Notebook: stepwise edits to a three-arginine site on a bacterial protein

Three consecutive arginines dominate this site, a positively charged loop beside a strand that carries a phenylalanine. They belong to a DUF6301 family protein from Corynebacterium, and the binder is a small helical protein of 63 residues. Every structure and outcome below was computed; nothing has been tested at the bench, so all effects are model-based predictions.

Target sequence: MTTLNTVAKEQLCPLVTLLRDAPKPIPFEEFPALYEQLNWEKNRRRGGFTNYDINLPLAAVNEMRGELSRFNARVSDTIKERGAATQAAVRAAFPEVKQSITECIGFAPTGTPLYEEGADWDLDDGSVIRLAVGENVLEFMFMSKMIADLERYERRTGDRPRPSDGRE
Starting binder sequence: SEELYQKIKGALAIAFSSKSLLIDFLEDRKITRKLVMYIKKFLGIEEVPDETVEAIHRAVAAE

Backbone model:
């Protein structure tokens, strides 16, 4: 069986530690400097390309109220076929990358995402690092305290997601 | 040529969860060219003509 290509621990650790250690809140305008430190190439707005050796090395950021609210990157090859076999391949690749992030960050996952399969590492400052099992790719996500608190509220109350978060 | 356009449009839908993220990559010609390079490798195709890239820009901007 061919295993899904994933980003190695040595490339993940600079990303994980940069976001763990950055003073919070991170101003949105700081993201170009973060890309520069990671040797990533930004586009003109809210994302760019990583330097990862994967087939679609895409990265994205989001802004909320002047803060960097999301800092995301793909951490595996993306599979173009849809379906159960694709989902199984992504899920099979998840444990190795989860272990890599755990080693980089220095503690085990503290929870799981509300709306998707994955692992969450709650940082002391209230922000979250996430590894998500996507439909056809593994995704790394950083979420500011502000965004993480919205999901924490939704988990406590059962309230539905609101379109005003700008996600879809 | 129409078949090629539809293949690339489909790959972009796989690669991007939202139109606004895709627009960010289509705003700068250098970035668009690099995105197209990755997409053609992803699809296993040899070339994407400039007019196909421009058609994608126009279609995304019109939505």
């Amino acid at each position: 069986m061919t295993t899904l290509n994933t980003v190695a621990k040595e490339q993940l650790c600079p990303l994980v530690t940069l976001l763990r250690d950055a003073p919070k809140p991170i101003p949105f305008e700081e993201f170009p400097a973060l890309y520069e430190q990671l040797n990533w190439e930004k586009n003109r707005r809210r994302g760019g390309f990583t330097n990862y050796d994967i087939n679609l090395p895409l990265a994205a950021v989001n802004e909320m109220r002047g803060e960097l609210s999301r800092f995301n990157a793909r951490v595996s090859d993306t599979i173009k076929e849809r379906g159960a076999a694709t989902q199984a391949a992504v899920r099979a690749a998840f444990p190795e990358v989860k272990q890599s992030i755990t080693e980089c960050i220095g503690f085990a996952p503290t929870g799981t995402p509300l709306y998707e399969e994955g692992a969450d590492w709650d940082l002391d400052d209230g922000s979250v690092i996430r590894l998500a099992v996507g439909e056809n790719v593994l995704e790394f996500m950083f979420m500011s305290k502000m965004i993480a608190d919205l999901e924490r509220y939704e988990r406590r109350t059962g309230d539905r997601p609101r379109p005003s978060d700008g996600r879809e | 040529s129409e078949e090629l356009y539809q293949k690339i449009k489909g790959a972009l839908a796989i690669a991007f969860s939202s139109k606004s993220l895709l627009i960010d990559f289509l705003e700068d010609r250098k970035i668009t060219r690099k995105l197209v390079m990755y997409i053609k490798k992803f699809l296993g195709i040899e070339e994407v003509p400039d007019e196909t890239v421009e058609a994608i820009h126009r279609a995304v901007a019109a939505e």

In the starting model, binder residues Asp24, Glu27 and Asp28 faced target Arg44, Arg45 and Arg46, while binder Phe25, Ile31, Lys34 and Tyr38 lay against target Phe49. Binder Phe42 reached target Leu56, Thr78, Ile79 and Lys80. Each step edited the parent sequence, meaning the best design so far.

Step 1. The edits were isoleucine in place of Ala15 (helix 1) and isoleucine in place of Phe25 (helix 2). Against the parent sequence, predicted binding was much weaker, and neither edit was kept. Ala15 had made a backbone hydrogen bond to target Arg74, and Phe25 had rested on target Gly48, Phe49 and Leu58. The model gave no reliable placement for the variant. Losing the aromatic ring at 25 probably hurt, though the bulkier residue at 15 may share the blame.

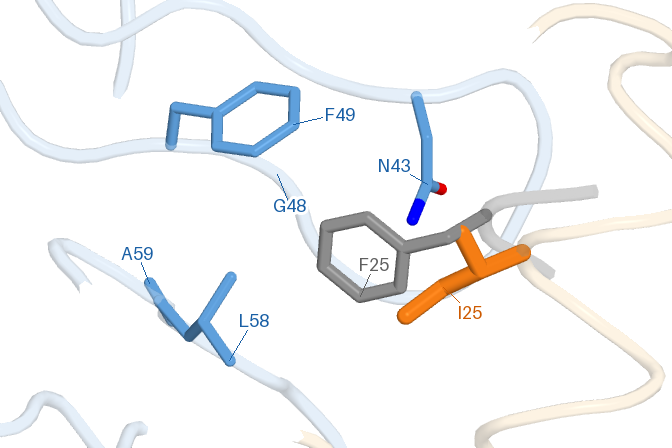
Isoleucine (orange) in place of Phe25 (gray), laid onto the earlier design's pose, with target Gly48, Phe49 and Leu58 among the residues in blue. The close-ups each come from a single predicted structure, whose polar contacts are dashed; the text counts only contacts that most of the models share.

Step 2. Phenylalanine in place of Leu35 and phenylalanine in place of Tyr38, both in helix 3, were tried together. Their modelled effect on target engagement was a large reduction relative to the parent sequence, which stayed unchanged. Leu35 had only grazed target Phe49 and Leu58, while Tyr38 had sat against target Phe49 and Pro57. The variant had no dependable pose, so the contacts do not show which edit did the damage.

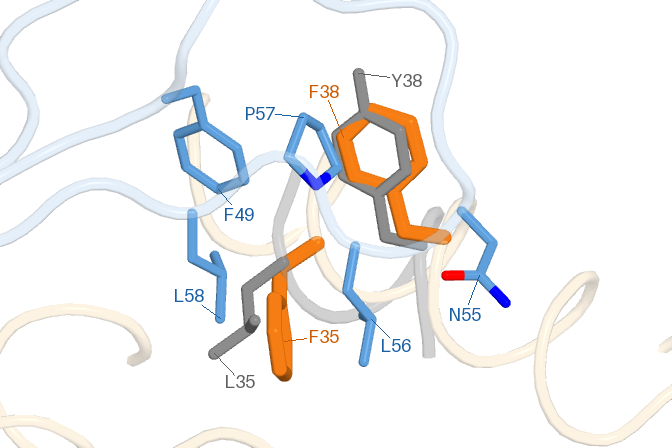
Phenylalanine in place of Tyr38 and of Leu35, with target Phe49, Pro57 and Leu58 among the residues drawn.

Step 3. The edits were lysine in place of Leu21 (helix 2) and alanine in place of Leu43 (helix 3). The binder bearing them was predicted to fall far short of the parent sequence, and both were dropped. Leu21 had lightly touched target Arg46 and Ala60; Leu43 had made slight contact with target Lys80. No trustworthy pose emerged. A charged lysine is probably a poor match for the small, nonpolar Ala60, but the loss at 43 could also matter.

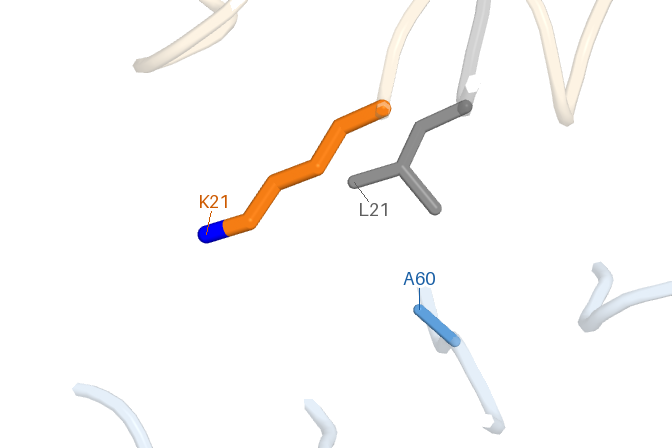
Lysine in place of Leu21, with target Ala60 drawn.

Step 4. Serine in place of Asp24 (helix 2) was paired with histidine in place of Tyr38 (helix 3). As long as both were included, the binder was expected to underperform the parent sequence by a wide margin, so neither was carried forward. Asp24 had formed salt bridges with target Arg45 and Arg46, and Tyr38 had covered target Phe49 and Pro57. The variant's pose was too uncertain to read. Uncharged serine cannot replace aspartate's salt bridges, a likely part of the loss.

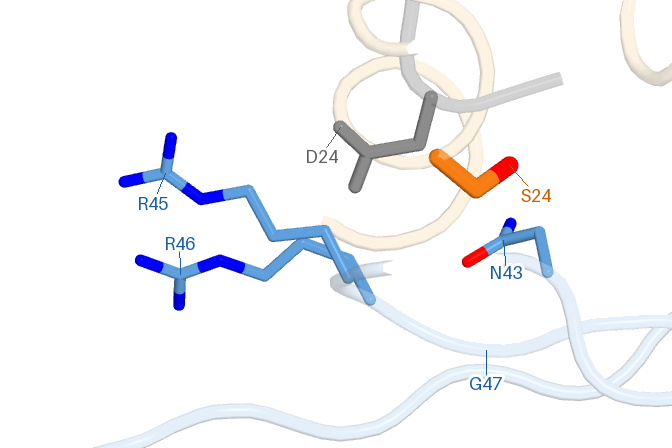
Serine in place of Asp24, with target Arg45 and Arg46 among the residues drawn.

Step 5. The edits were aspartate in place of Leu21 (helix 2) and glutamine in place of Asp28 (in the loop after it). For this variant, binding was expected to be much weaker than the parent sequence's, and the parent stood. Leu21 had touched target Arg46 and Ala60 only lightly, while Asp28 had held target Arg44 through a salt bridge. Again the model settled on no clear pose. Glutamine has no charge to offer Arg44, which may explain part of the result.

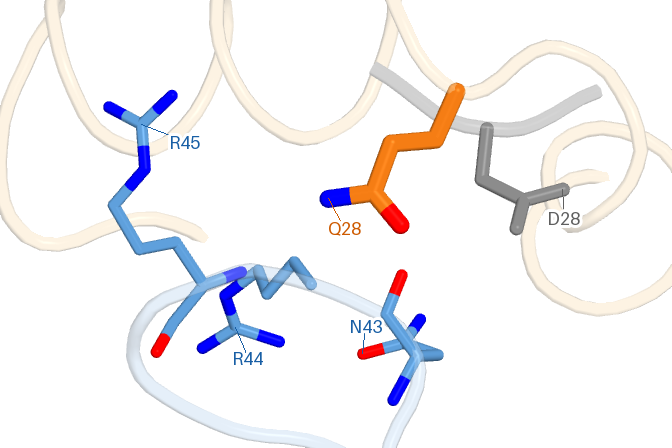
Glutamine in place of Asp28, with target Arg44 and Arg45 among the residues drawn.

Step 6. Tryptophan in place of Asp28 (loop) was combined with tyrosine in place of Phe42 (helix 3). Against the parent sequence, predicted binding was much weaker; both edits were discarded. Asp28 had paired with target Arg44, and Phe42 had filled a patch made by target Leu56, Thr78, Ile79 and Lys80. With no reliable pose for the variant, the two effects cannot be separated. Loss of the negative charge at 28 is one plausible cause.

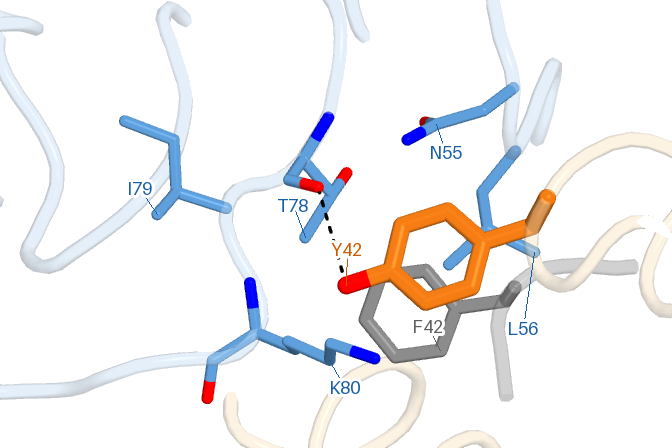
Tyrosine in place of Phe42, with target Leu56, Thr78, Ile79 and Lys80 among the residues drawn.

Step 7. The edits were tyrosine in place of Glu27 (helix 2) and glutamate in place of Phe42 (helix 3). Their modelled effect on target engagement was a large reduction relative to the parent sequence, which was retained. Glu27 had made a salt bridge with target Arg45, and Phe42 had lain against target Leu56 and Ile79, among others. The model could not place the variant with confidence. A charged glutamate probably suits those nonpolar neighbours badly.

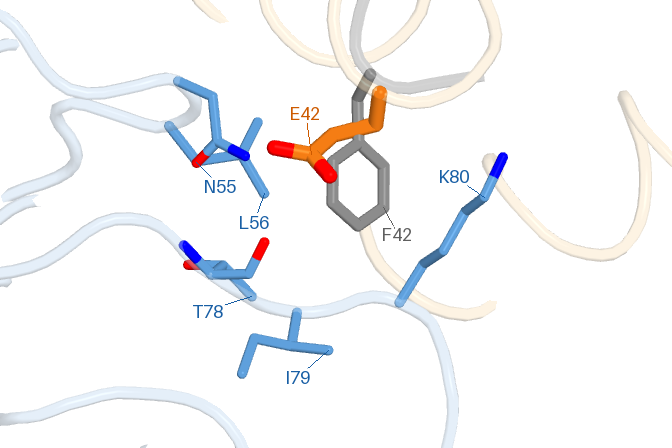
Glutamate in place of Phe42, laid onto the earlier design's pose, with target Leu56, Ile79 and Lys80 among the residues drawn.

Step 8. Leucine in place of Glu27 (helix 2) was tried with alanine in place of Lys30 (helix 3). The binder bearing both was predicted to outperform the parent sequence by a large margin, and it became the new parent. Glu27's salt bridge with target Arg45 gave way to leucine contacts with target Arg44 and Arg45. Lys30 lost its salt bridge with target Glu41, and alanine made no steady contact. Leucine can rest on the nonpolar portions of arginine side chains, a probable source of the gain.

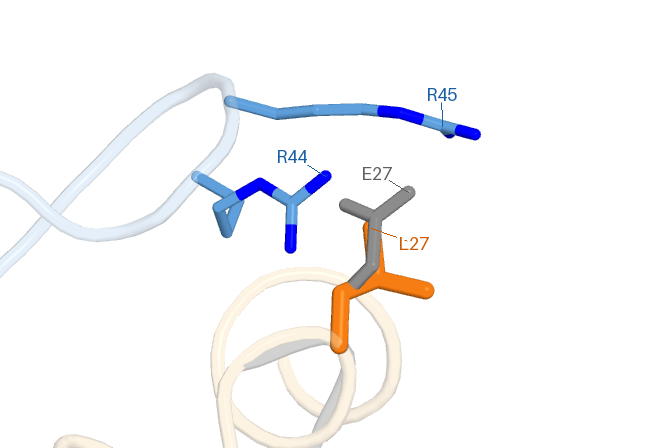
Leucine in place of Glu27, with target Arg44 and Arg45 drawn.

Step 9. The edits, both in helix 3, were lysine in place of Ala30, restoring the starting residue, and lysine in place of Arg33. As long as both were included, the binder was expected to outbind the parent sequence, and both were carried forward. Lys30 regained its salt bridge with target Glu41, whereas residue 33 had no steady contact before or after. The restored pairing of opposite charges is the likelier reason, though the edits were not tested apart.

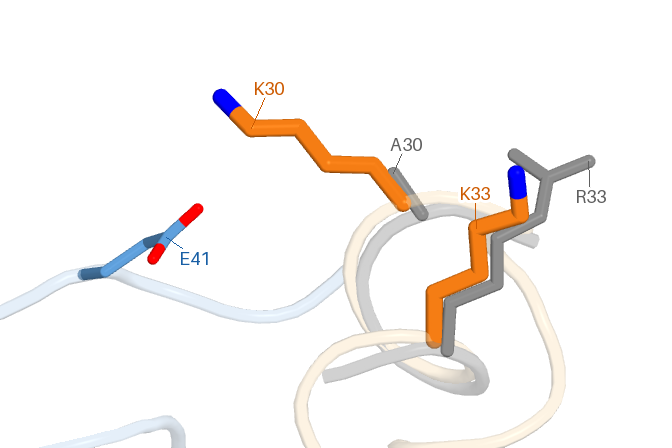
Lysine in place of Ala30 and of Arg33, with target Glu41 drawn.

Step 10. Tyrosine in place of Phe25 (helix 2) was joined by phenylalanine in place of His57 (helix 4). For this variant, binding was expected to be stronger than the parent sequence's, and both edits were kept. Tyr25 still covered target Gly48, Phe49 and Leu58, and its side chain added hydrogen bonds to the backbone of target Gly48 and Ala59. Residue 57 had no steady target contact either way. Tyrosine's hydroxyl probably helped; the gain came even though Asp28's salt bridge with target Arg44 was lost.

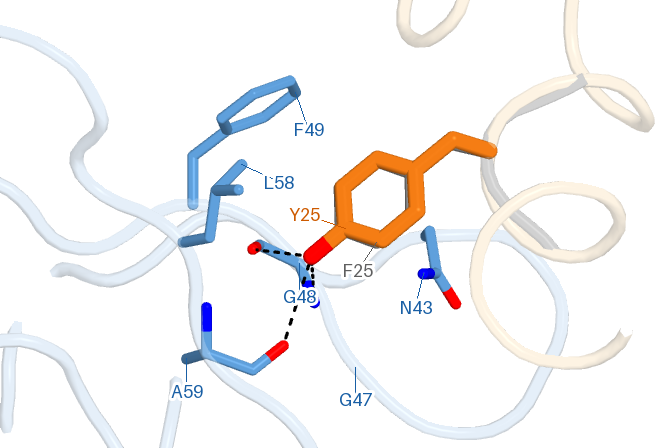
Tyrosine in place of Phe25, with target Gly48, Phe49, Leu58 and Ala59 among the residues drawn.

Step 11. The edits were methionine in place of Phe16 (the loop after helix 1) and methionine in place of Tyr25 (helix 2). Against the parent sequence, predicted binding was much weaker, so neither was adopted. Met16 still lay on target Leu58, and Met25 still touched target Gly48, Phe49 and Leu58. What disappeared was residue 25's hydrogen bonding to target Gly48 and Ala59. Methionine lacks both the hydroxyl and the ring, which may account for much of the drop.

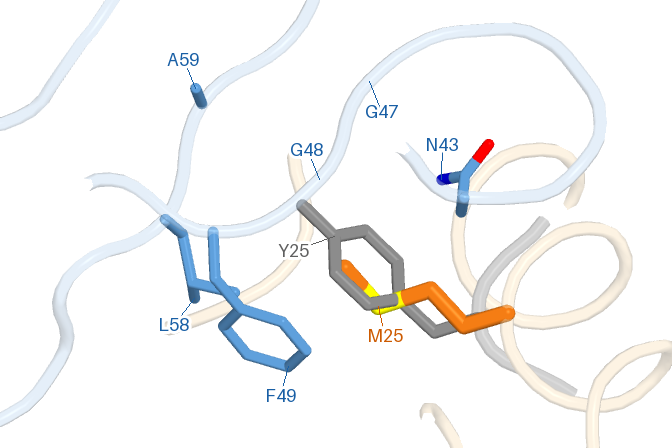
Methionine in place of Tyr25, with target Gly48, Phe49, Leu58 and Ala59 among the residues drawn.

Step 12. Glutamine in place of Leu27 (helix 2) was combined with phenylalanine in place of Leu35 (helix 3). Their modelled effect on target engagement was a reduction relative to the parent sequence, which stayed in place. Gln27 kept contact with target Arg44 but lost Arg45. Phe35 rested more fully on target Phe49 and Leu58, and Asp28 regained its salt bridge with Arg44. Those gains did not compensate, perhaps because polar glutamine covers the arginines less well than leucine.

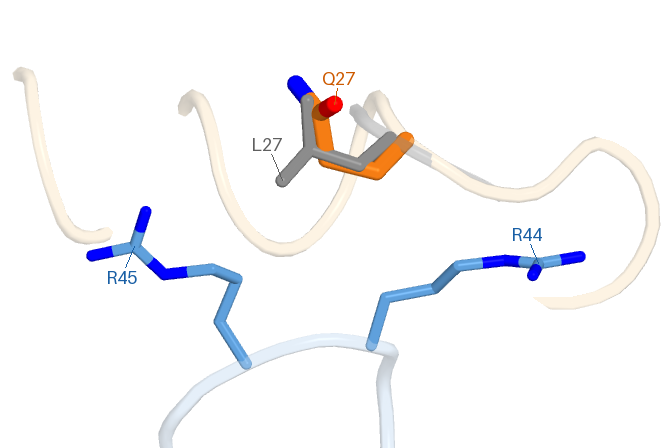
Glutamine in place of Leu27, with target Arg44 and Arg45 drawn.

Step 13. The edits were threonine in place of Tyr25 (helix 2) and isoleucine in place of Lys30 (helix 3). The binder bearing them was predicted to underperform the parent sequence badly, and both were rejected. Thr25 lost the contacts with target Gly48, Phe49, Leu58 and Ala59, merely grazing target Asn43. Ile30 lost the salt bridge with target Glu41. Threonine is probably too small to replace tyrosine here, while uncharged isoleucine cannot pair with glutamate.

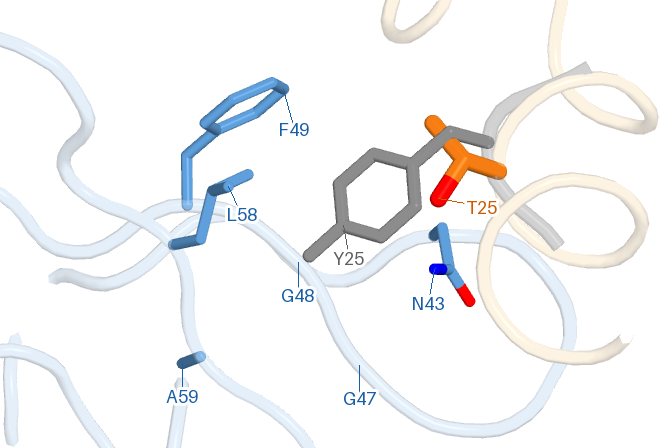
Threonine in place of Tyr25, with target Asn43, Gly48, Phe49 and Leu58 among the residues drawn.

Step 14. Glutamate in place of Ser18 (loop) was tried with aspartate in place of Phe42 (helix 3). As long as both were included, the binder was expected to underperform the parent sequence, so the parent was kept. Residue 18 had no steady contact before or after. Asp42 gained a hydrogen bond to target Asn55 but gave up Phe42's contacts with target Leu56, Thr78, Ile79 and Lys80. One polar bond probably could not repay that lost nonpolar contact.

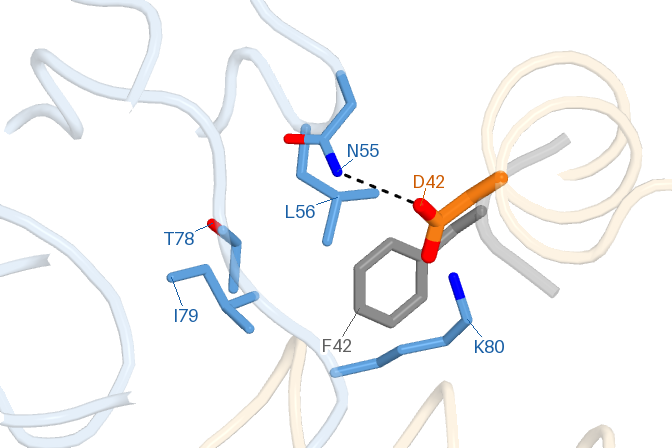
Aspartate in place of Phe42, with target Asn55, Leu56, Ile79 and Lys80 among the residues drawn.

Step 15. The edits were isoleucine in place of Tyr25 (helix 2) and glutamate in place of Leu35 (helix 3). For this variant, binding was expected to be much weaker than the parent sequence's, and neither edit was kept. The whole pose shifted. Ile25 moved to target Arg44, losing its former partners, while Glu35 gained a salt bridge with Arg44 and a hydrogen bond to target Asn43. The new polar contacts evidently did not offset the loss of tyrosine's, at least in the model.

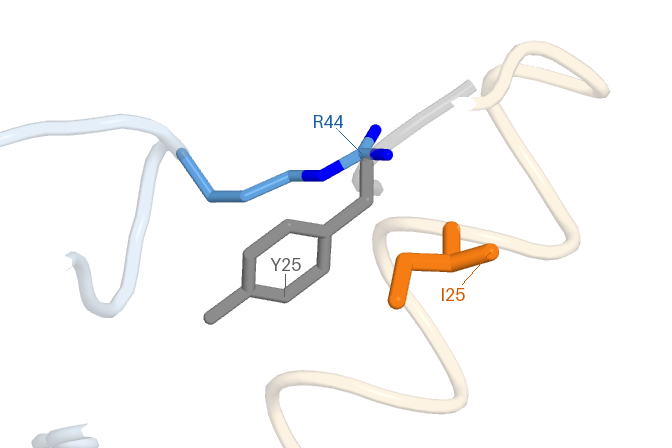
Isoleucine in place of Tyr25, with the old binder laid onto the new pose and target Arg44 drawn.

Step 16. Phenylalanine in place of Lys34 and threonine in place of Phe42, both in helix 3, were tested together. Against the parent sequence, predicted binding was much weaker, and the parent was unchanged. Lys34 had made a salt bridge with target Glu41 while lying along target Phe49; Phe42 had covered target Leu56 and Ile79. No dependable pose was found. Loss of lysine's charge and of the ring at 42 are both plausible causes.

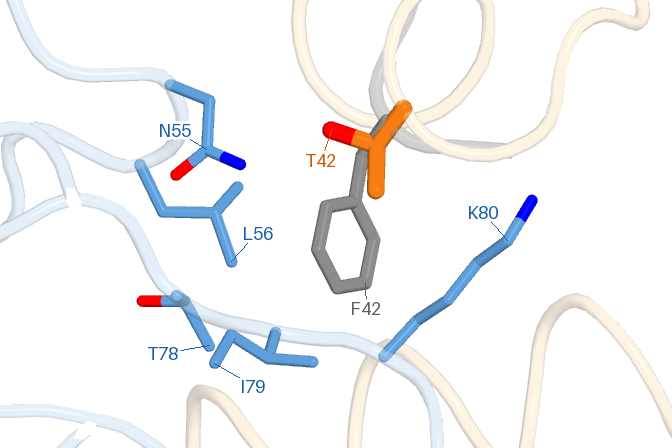
Threonine in place of Phe42, laid onto the earlier design's pose, with target Leu56, Thr78, Ile79 and Lys80 among the residues drawn.

Step 17. The edits were aspartate in place of Ser20 (helix 2) and histidine in place of Phe42 (helix 3). Their modelled effect on target engagement was a reduction relative to the parent sequence, and both were set aside. Asp20 lost Ser20's hydrogen bond to target Arg46, and His42 kept target Thr78 and Lys80 but lost Leu56 and Ile79. More polar histidine is probably a weaker partner for those two nonpolar residues.

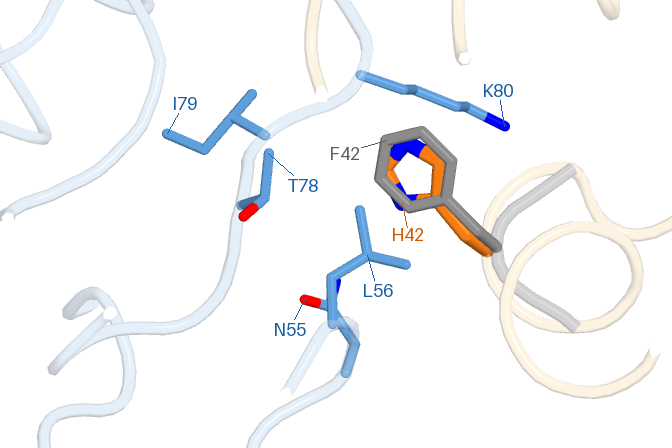
Histidine in place of Phe42, with target Leu56, Thr78, Ile79 and Lys80 among the residues drawn.

The sequence from step 10 therefore finished as the overall best, with predicted binding far stronger than the starting design's. It carries leucine at 27, lysine at 33, tyrosine at 25 and phenylalanine at 57, with the original lysine at 30.

Final binder sequence: SEELYQKIKGALAIAFSSKSLLIDYLLDRKITKKLVMYIKKFLGIEEVPDETVEAIFRAVAAE

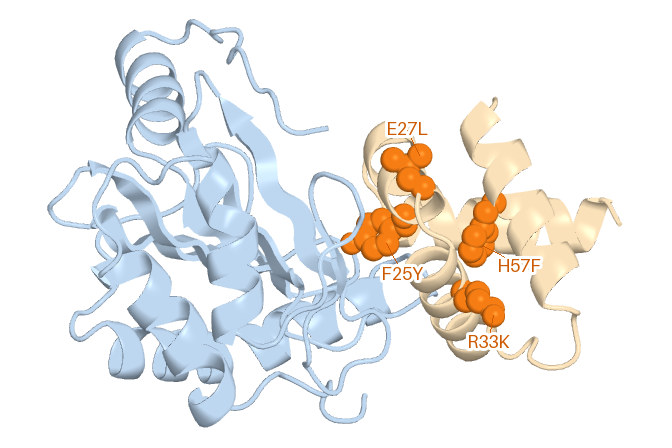
The whole final complex, target in pale blue and binder in pale orange, with side chains that differ from the start as orange spheres.

What this target wants, as far as the predictions go, is a mixed surface. At binder position 25 they favor an aromatic residue, best as tyrosine, which covers target Phe49 and Leu58 and hydrogen-bonds to the backbone of Gly48 and Ala59; isoleucine, methionine and threonine all came with large losses. At 42 they favor phenylalanine against target Leu56 and Ile79. Every substitute there accompanied a loss, though always beside another edit.

Near the arginines, leucine at 27 looks better than glutamate, glutamine or tyrosine, so matching every positive charge with a negative one is not required. Asp24 still appears worth keeping for Arg46. Asp28 is less clear: its replacements did badly, yet its salt bridge came and went without tracking the outcome. Lysines at 30 and 34 suit target Glu41, and Tyr38 is best left alone. The predictions also advise against charged residues at 21. Since the edits came in pairs, these remain leads for single-change tests, not settled rules.